A helical tyrosine, flanked by an arginine, a methionine and an isoleucine, marks the site considered here, which continues across a strand into a loop. The target is a bacterial pyruvate/ketoisovalerate oxidoreductase catalytic domain-containing protein, and the binder is a 68-residue helical minibinder. All structures and effects on binding are computed, so they are plausible estimates rather than measurements.

Target sequence: MITTWKTIIAGFGGQGVLTIGRMLAYAGMIEGKDVTFIPSYGAEMRGGTANCSTIVSDQPISNPIVSVPNLVAAMNLQSLHKFEKTLESGMFLFYNTSVIPETPKRTDIQIIPVDANRIASDIGAPRSANIVMLGAIVRKTKLLKAESVEGALAKEFYGAKAELLPKNVEALYAGEKYL

Starting binder: DARRRFLDRFWDLLQEATRLAAEAAERRRRRGDDEDEIRREVVYLFADRQEEFFMREETRAELRALGQ

This is the structural model for those sequences.
Amino acid sequence: MITTWKTIIAGFGGQGVLTIGRMLAYAGMIEGKDVTFIPSYGAEMRGGTANCSTIVSDQPISNPIVSVPNLVAAMNLQSLHKFEKTLESGMFLFYNTSVIPETPKRTDIQIIPVDANRIASDIGAPRSANIVMLGAIVRKTKLLKAESVEGALAKEFYGAKAELLPKNVEALYAGEKYL
Amino acid sequence: DARRRFLDRFWDLLQEATRLAAEAAERRRRRGDDEDEIRREVVYLFADRQEEFFMREETRAELRALGQ
């Protein structure tokens, strides 16, 4: 059983990559786990890349830097090419097949294709592909309880955004059903 | 209650992390700084901010109440 999850979530800034990382960290804190969250944006002039390293652990975390992740979620082709090679053997690679036309090349890892944009569109929430991916991660790995992740959704989608919460909860569970 | 205040403050820390990363990327874009150097700066900044958050007496009191 894995007790320390060293995650890298990566893609374009407009794909809600850092939102996935924040929600993992917040849900981990809800569960009383040790967590870190280190976001990064690329310096591209437009359509910049984003990634984050989020660690969720039942043990104390001594190093917030993730050099060998055991979970990678790639939301675009550039991120797949960059991070597939860093993944620990036998561990999890999620990738968004909606926008990534290549299959990953590694044969020593668990590859989880997620048609995240299509699933989000099918449920009437086309802007929630990131939450579909998050749901797939939660279902496949059980690194966190679904209800803890719902707590993170409620933090993101409150106030003026509260009307978006029901569709984002639906998106979370649509990703879980995909697996 | 203490749990709600703690979690709200922790959410704010995560949002601050995101904002600071965006500001660092904008500085790099304008100045042409080395991407690896900026990334290291962001890592150190956030390690400090997370440590500061958990060392505050307000946070320690909140955690004690949650563990009681």

Each step mutates the reference, meaning the best design so far, and is judged against it.

The first step combines T18D, A25Y and F54Y. Binder T18 hydrogen-bonds to target R22, while binder A25 and F54 rest against target Y41 and M29, respectively. In this variant, the binder's predicted hold is weaker. The aspartate forms a salt bridge with target R22 and both tyrosines bond to target backbone, but binder A17 leaves target F37 and P39. The polar gains may not repay the lost packing.

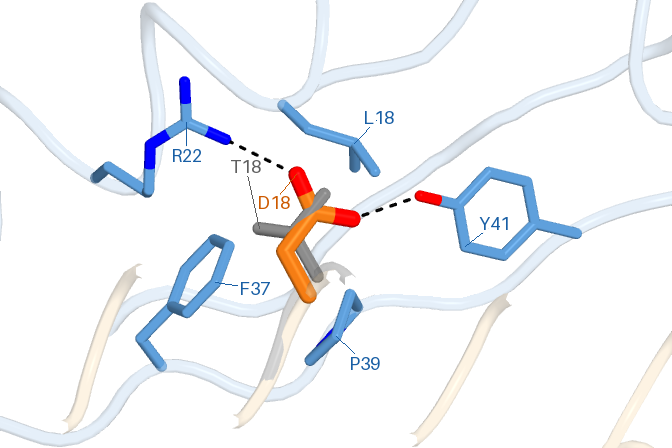
T18D beside target L18, R22, F37, P39 and Y41, with the old side chain gray, the new orange and target residues blue. Each close-up shows one of several predicted models, with close polar atoms joined by dashes; the text goes by what most predictions agree on, which may be fewer bonds.

L7V, W11M and A17F alter the first helix, where binder L7 and W11 flank target Y26 and binder A17 meets target F37 and P39. Compared with the reference, they are predicted to reduce affinity greatly. No reliable bound arrangement emerges, so lost coverage of the tyrosine and crowding by the phenylalanine are only possibilities.

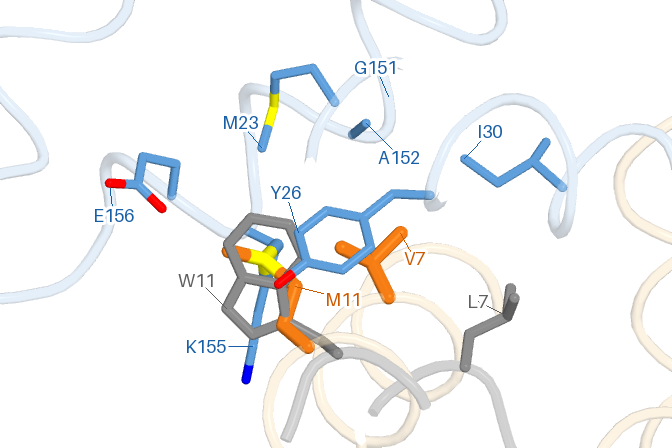
W11M and L7V with target Y26, I30, K155 and E156.

F10I and A25L replace a ring lying against target Y26, M29 and V35 and a methyl group touching target Y41. The pair appears highly detrimental to modelled binding. The binder cannot be placed with confidence, perhaps because isoleucine cannot match the ring's broad surface, although the leucine may also contribute.

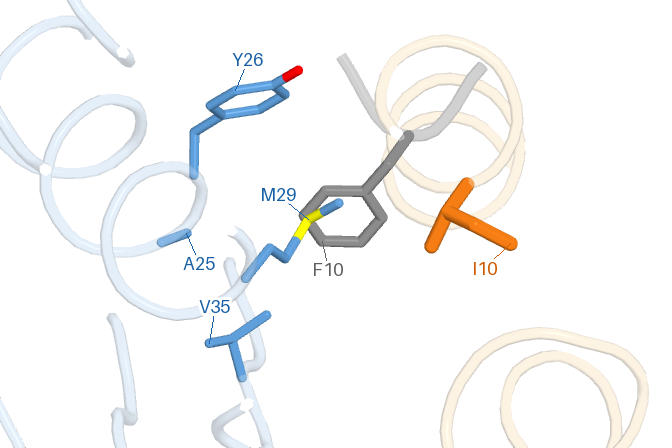
F10I among target A25, Y26, M29 and V35.

D8S and Q50R change an aspartate paired with target K155 and a glutamine that grazes the target strand from V35 to I38. Following these mutations, predicted binding is essentially unaltered, and neither is retained. Serine hydrogen-bonds to target K155, and arginine pairs with target D34. One salt bridge may simply compensate for another.

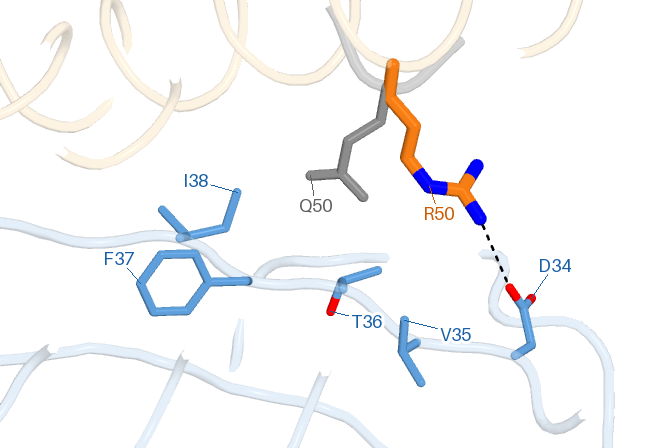
Q50R beside target D34 through I38.

Q50R next accompanies A22G, which removes a methyl group resting on target Y41. In this variant, the computed hold is stronger, and it becomes the reference. Glycine scarcely reaches the tyrosine, while binder R50 both pairs with target D34 and bonds to the backbone of target V35. That bond, absent in the previous step, may help anchor the second helix, though neither mutation is tested alone.

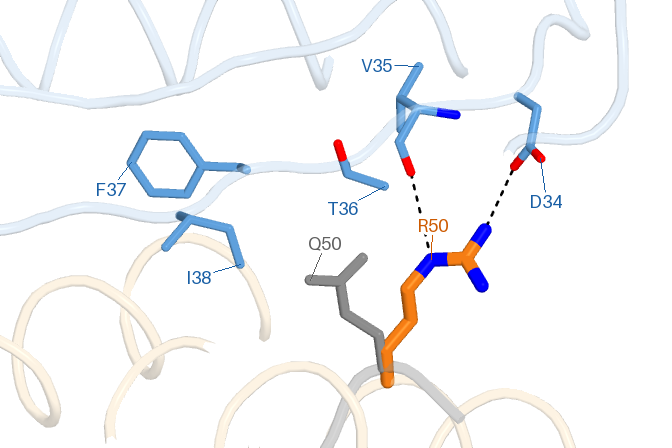
Q50R with target D34, V35, T36, F37 and I38.

A17W and T18W enlarge small residues, the alanine against target F37 and P39 and the threonine bonded to target R22. They are predicted to reduce affinity sharply, and no dependable complex results. Adjacent tryptophans probably demand more room than this close approach allows.

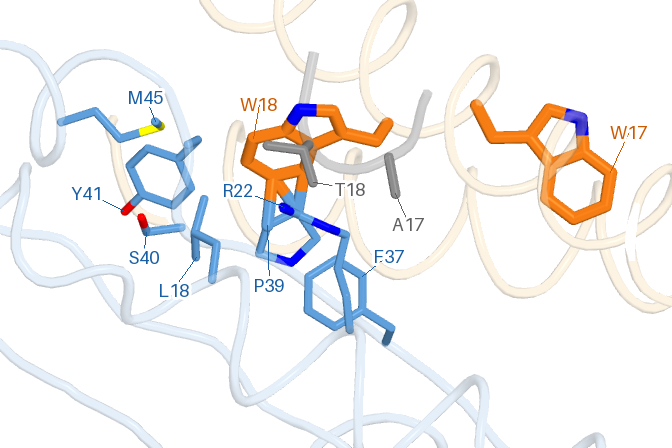
T18W and A17W near target L18, R22, F37, P39 and Y41.

R29Y, R30G and R39Q replace two arginines without lasting target contacts and a third that brushes target I65 and V66. Following these mutations, modelled binding is reduced. The tyrosine reaches target A43 and M45, but the binder shifts, and its R50 releases target D34 and V35. Glycine's flexibility may unsettle the first helix.

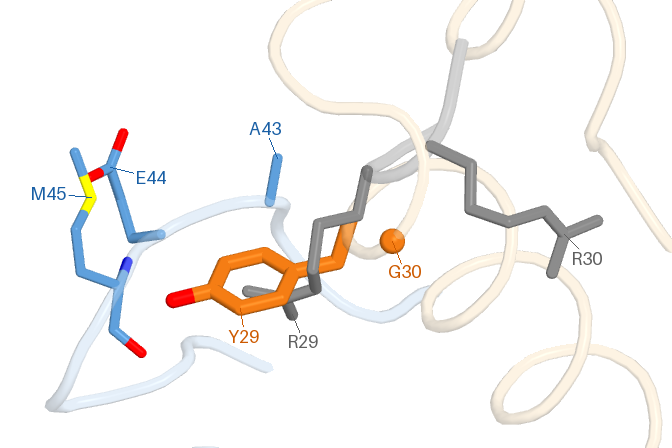
R29Y and R30G near target A43, E44 and M45.

R3A, E35Q and V43S affect, respectively, a hydrogen bond to the backbone of target I30, a salt bridge with target K82 and nonpolar contact with target I65. The combination appears severely detrimental to predicted binding. The binder's placement becomes uncertain, possibly because dispersed supports weaken together.

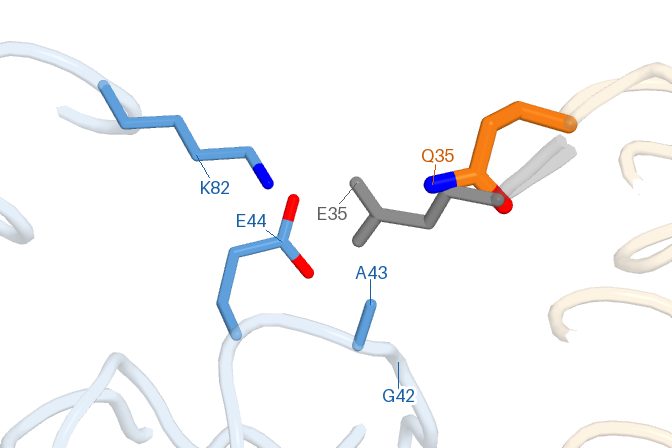
E35Q with target G42, A43, E44 and K82.

R3E and V43F revisit the binder positions touching target I30 and I65. Affinity is predicted to fall far below that of the reference. With no trustworthy complex to inspect, charge reversal and added bulk cannot be separated as causes.

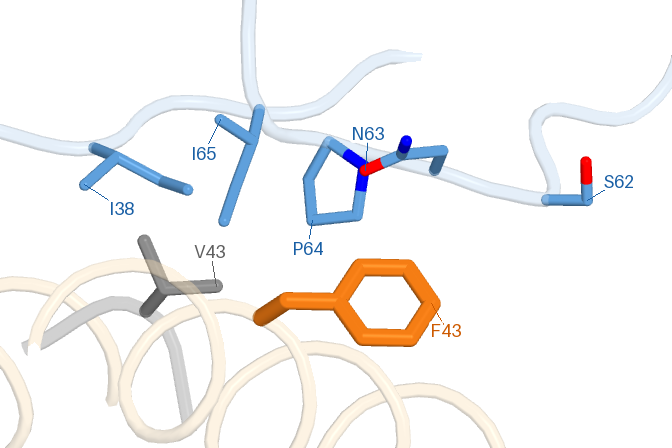
V43F near target I38, P64 and I65.

Q15N, R39Q and F46M come next. Binder Q15 skims target R22, binder R39 skims target I65 and V66, and binder F46 lies on target F37 and I38. In this variant, the predicted hold is much stronger, and all three mutations join the reference. Asparagine hydrogen-bonds to target R22, glutamine bonds to the backbone of target P39 and Y41, and methionine covers target F37 through P39. Because R39Q made no lasting contact in its earlier combination, flexible methionine may be letting it settle against the loop, although the individual contributions are unresolved.

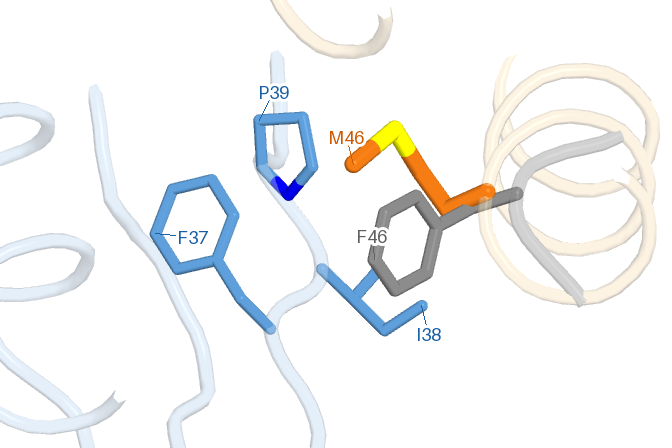
F46M against target F37, I38 and P39.

R3K and L13H exchange the arginine bonded to the backbone of target I30 and a leucine with no persistent target partner. They are predicted to roughly preserve affinity, and the reference stands. Lysine loses the bond and histidine gains no contact, suggesting that this peripheral bond is dispensable.

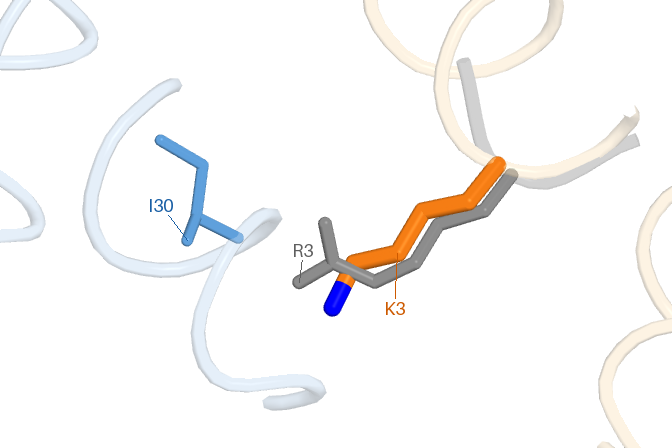
R3K beside target I30.

R29Y and V43T alter residues resting on target M45 and I38, respectively. Following these mutations, computed binding is about the same, so neither is kept. Tyrosine lies along target Y41 to A43 and bonds to the loop's backbone, without evident reward. Threonine maintains contact with target I38, plausibly because its branched shape resembles valine's.

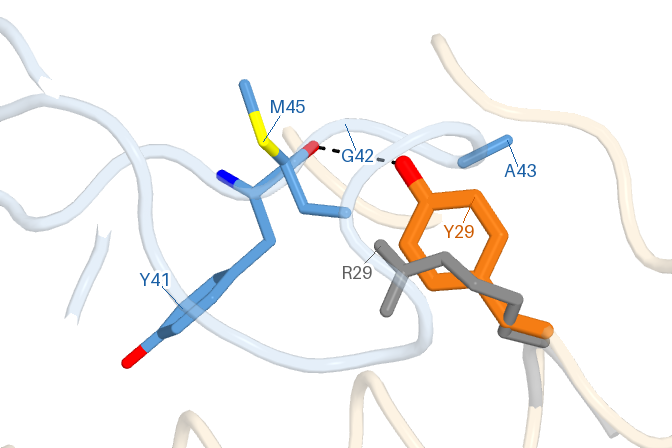
R29Y with target Y41, G42, A43 and M45.

R29Y is then paired with R30G, replacing the arginine on target M45 and its neighbour, which has no stable target contact. The pair appears strongly detrimental to predicted binding. Tyrosine still touches target M45, but binder T18 and M46 leave target F37, and binder V42 leaves target Y41. Since R29Y was just tolerated, the likelier cause is glycine loosening the helix.

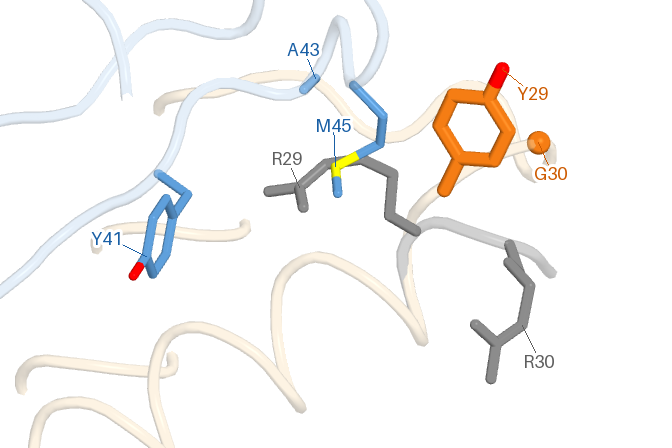
R29Y and R30G beside target Y41, A43 and M45.

R3K, R29Y and E52R change the arginines contacting target I30 and M45, along with a glutamate outside the interface. The variant's modelled hold is virtually unchanged, and it is set aside. Tyrosine bonds to the target backbone from Y41 to A43, while lysine only brushes target I30 and the new arginine finds no target partner. Displacing water from the loop may cost what those bonds return.

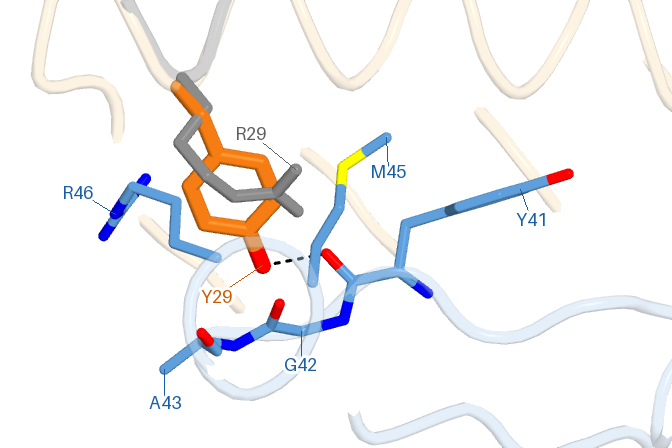
R29Y along target Y41, G42, A43, M45 and R46.

L7W, A25E and R29L replace the leucine among target Y26, M29 and I30, the alanine on target Y41 and the arginine on target M45. They are predicted to reduce affinity greatly, leaving no well-defined complex. Tryptophan may crowd the target helix, or glutamate may sit poorly against the loop's aromatic ring.

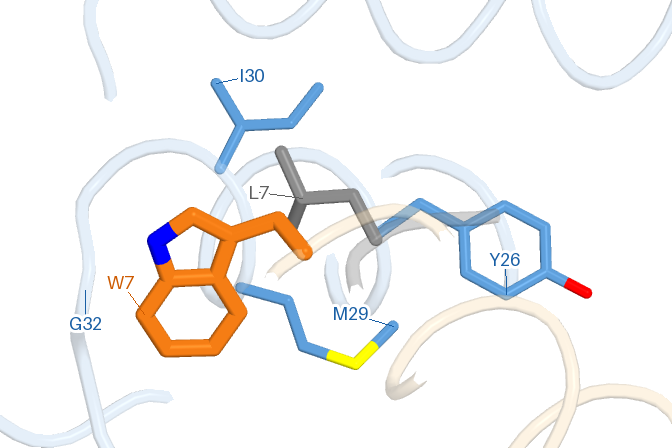
L7W with target Y26, M29, I30 and G32.

D8S, R19D and R29Y alter the partner of target K155, an arginine without a regular target contact, and the partner of target M45. Following these mutations, expected binding is much the same, and the reference remains. Serine hydrogen-bonds to the lysine, aspartate stays unengaged, and tyrosine meets target Y41, G42 and M45. The original salt bridge seems replaceable.

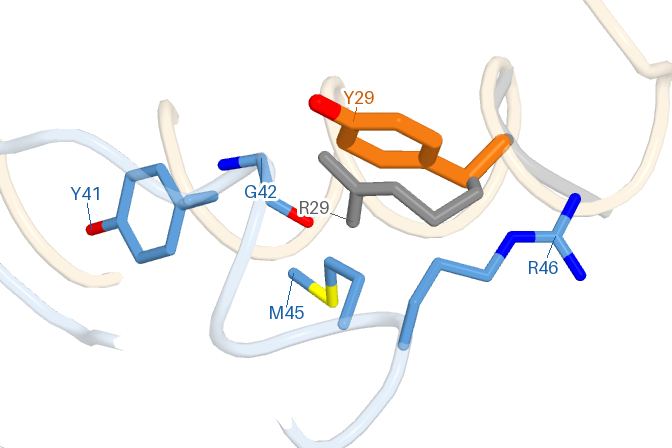
R29Y near target Y41, G42, M45 and R46.

R31A and E35P replace another unengaged arginine and a glutamate now resting on target A43. They appear inconsequential for predicted binding and are not adopted. Alanine remains off the target, while proline keeps the glutamate's contact, probably tolerated because it lies near the start of the second helix.

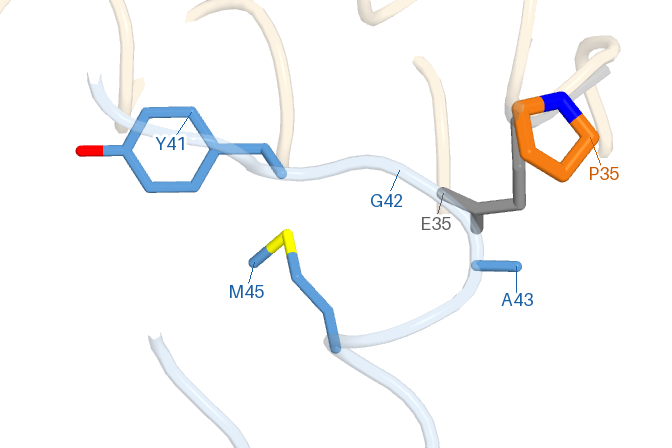
E35P beside target Y41, G42, A43 and M45.

D8G and R29F again change the partners of target K155 and M45. In this variant, the computed hold is about unchanged. Glycine gives up the salt bridge, and phenylalanine spreads over target Y41, G42, M45 and R46. Either both changes matter little or their effects cancel.

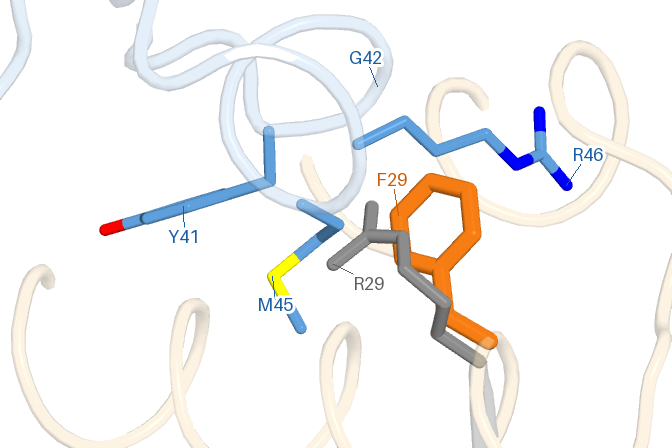
R29F with target Y41, G42, M45 and R46.

The best design overall is therefore the reference carrying Q15N, A22G, R39Q, F46M and Q50R. Its interface is confidently modelled, and it is predicted to bind far better than the starting binder.

Final binder: DARRRFLDRFWDLLNEATRLAGEAAERRRRRGDDEDEIQREVVYLMADRREEFFMREETRAELRALGQ

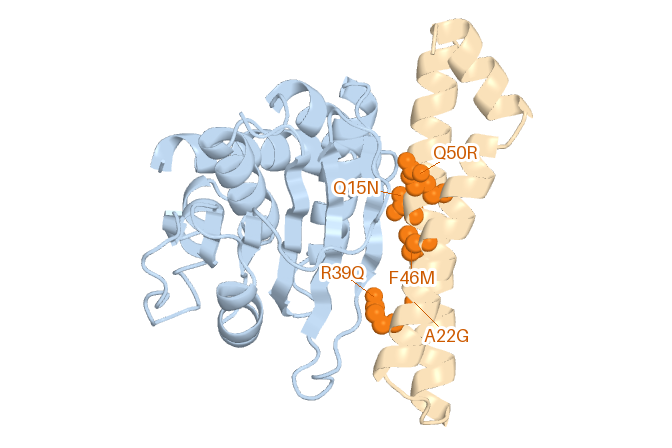
The final complex, with the target pale blue, the binder pale orange and side chains that differ from the start as orange spheres.

Against this target, the predictions favor a hydrophobic helical face, supplied by binder L7, F10, W11 and L14, around target Y26, with compact polar residues at binder positions 15 and 18 bonding to target R22. On the binder's second helix, they favor a combination of glutamine at 39 for the target loop's backbone, a valine-sized residue at 43, flexible methionine at 46 over target F37 to P39, and arginine at 50 for target D34 and V35. Extra aromatic contact from binder position 29 brings no evident gain, and the charge at position 8 seems optional. Although each was tested only alongside other mutations, the binder changes that the predictions disfavor are bulky residues at 17 and 18, smaller ones at 10 and 11, resizing at 7 or 43, enlargement at 25, and glycine at 30.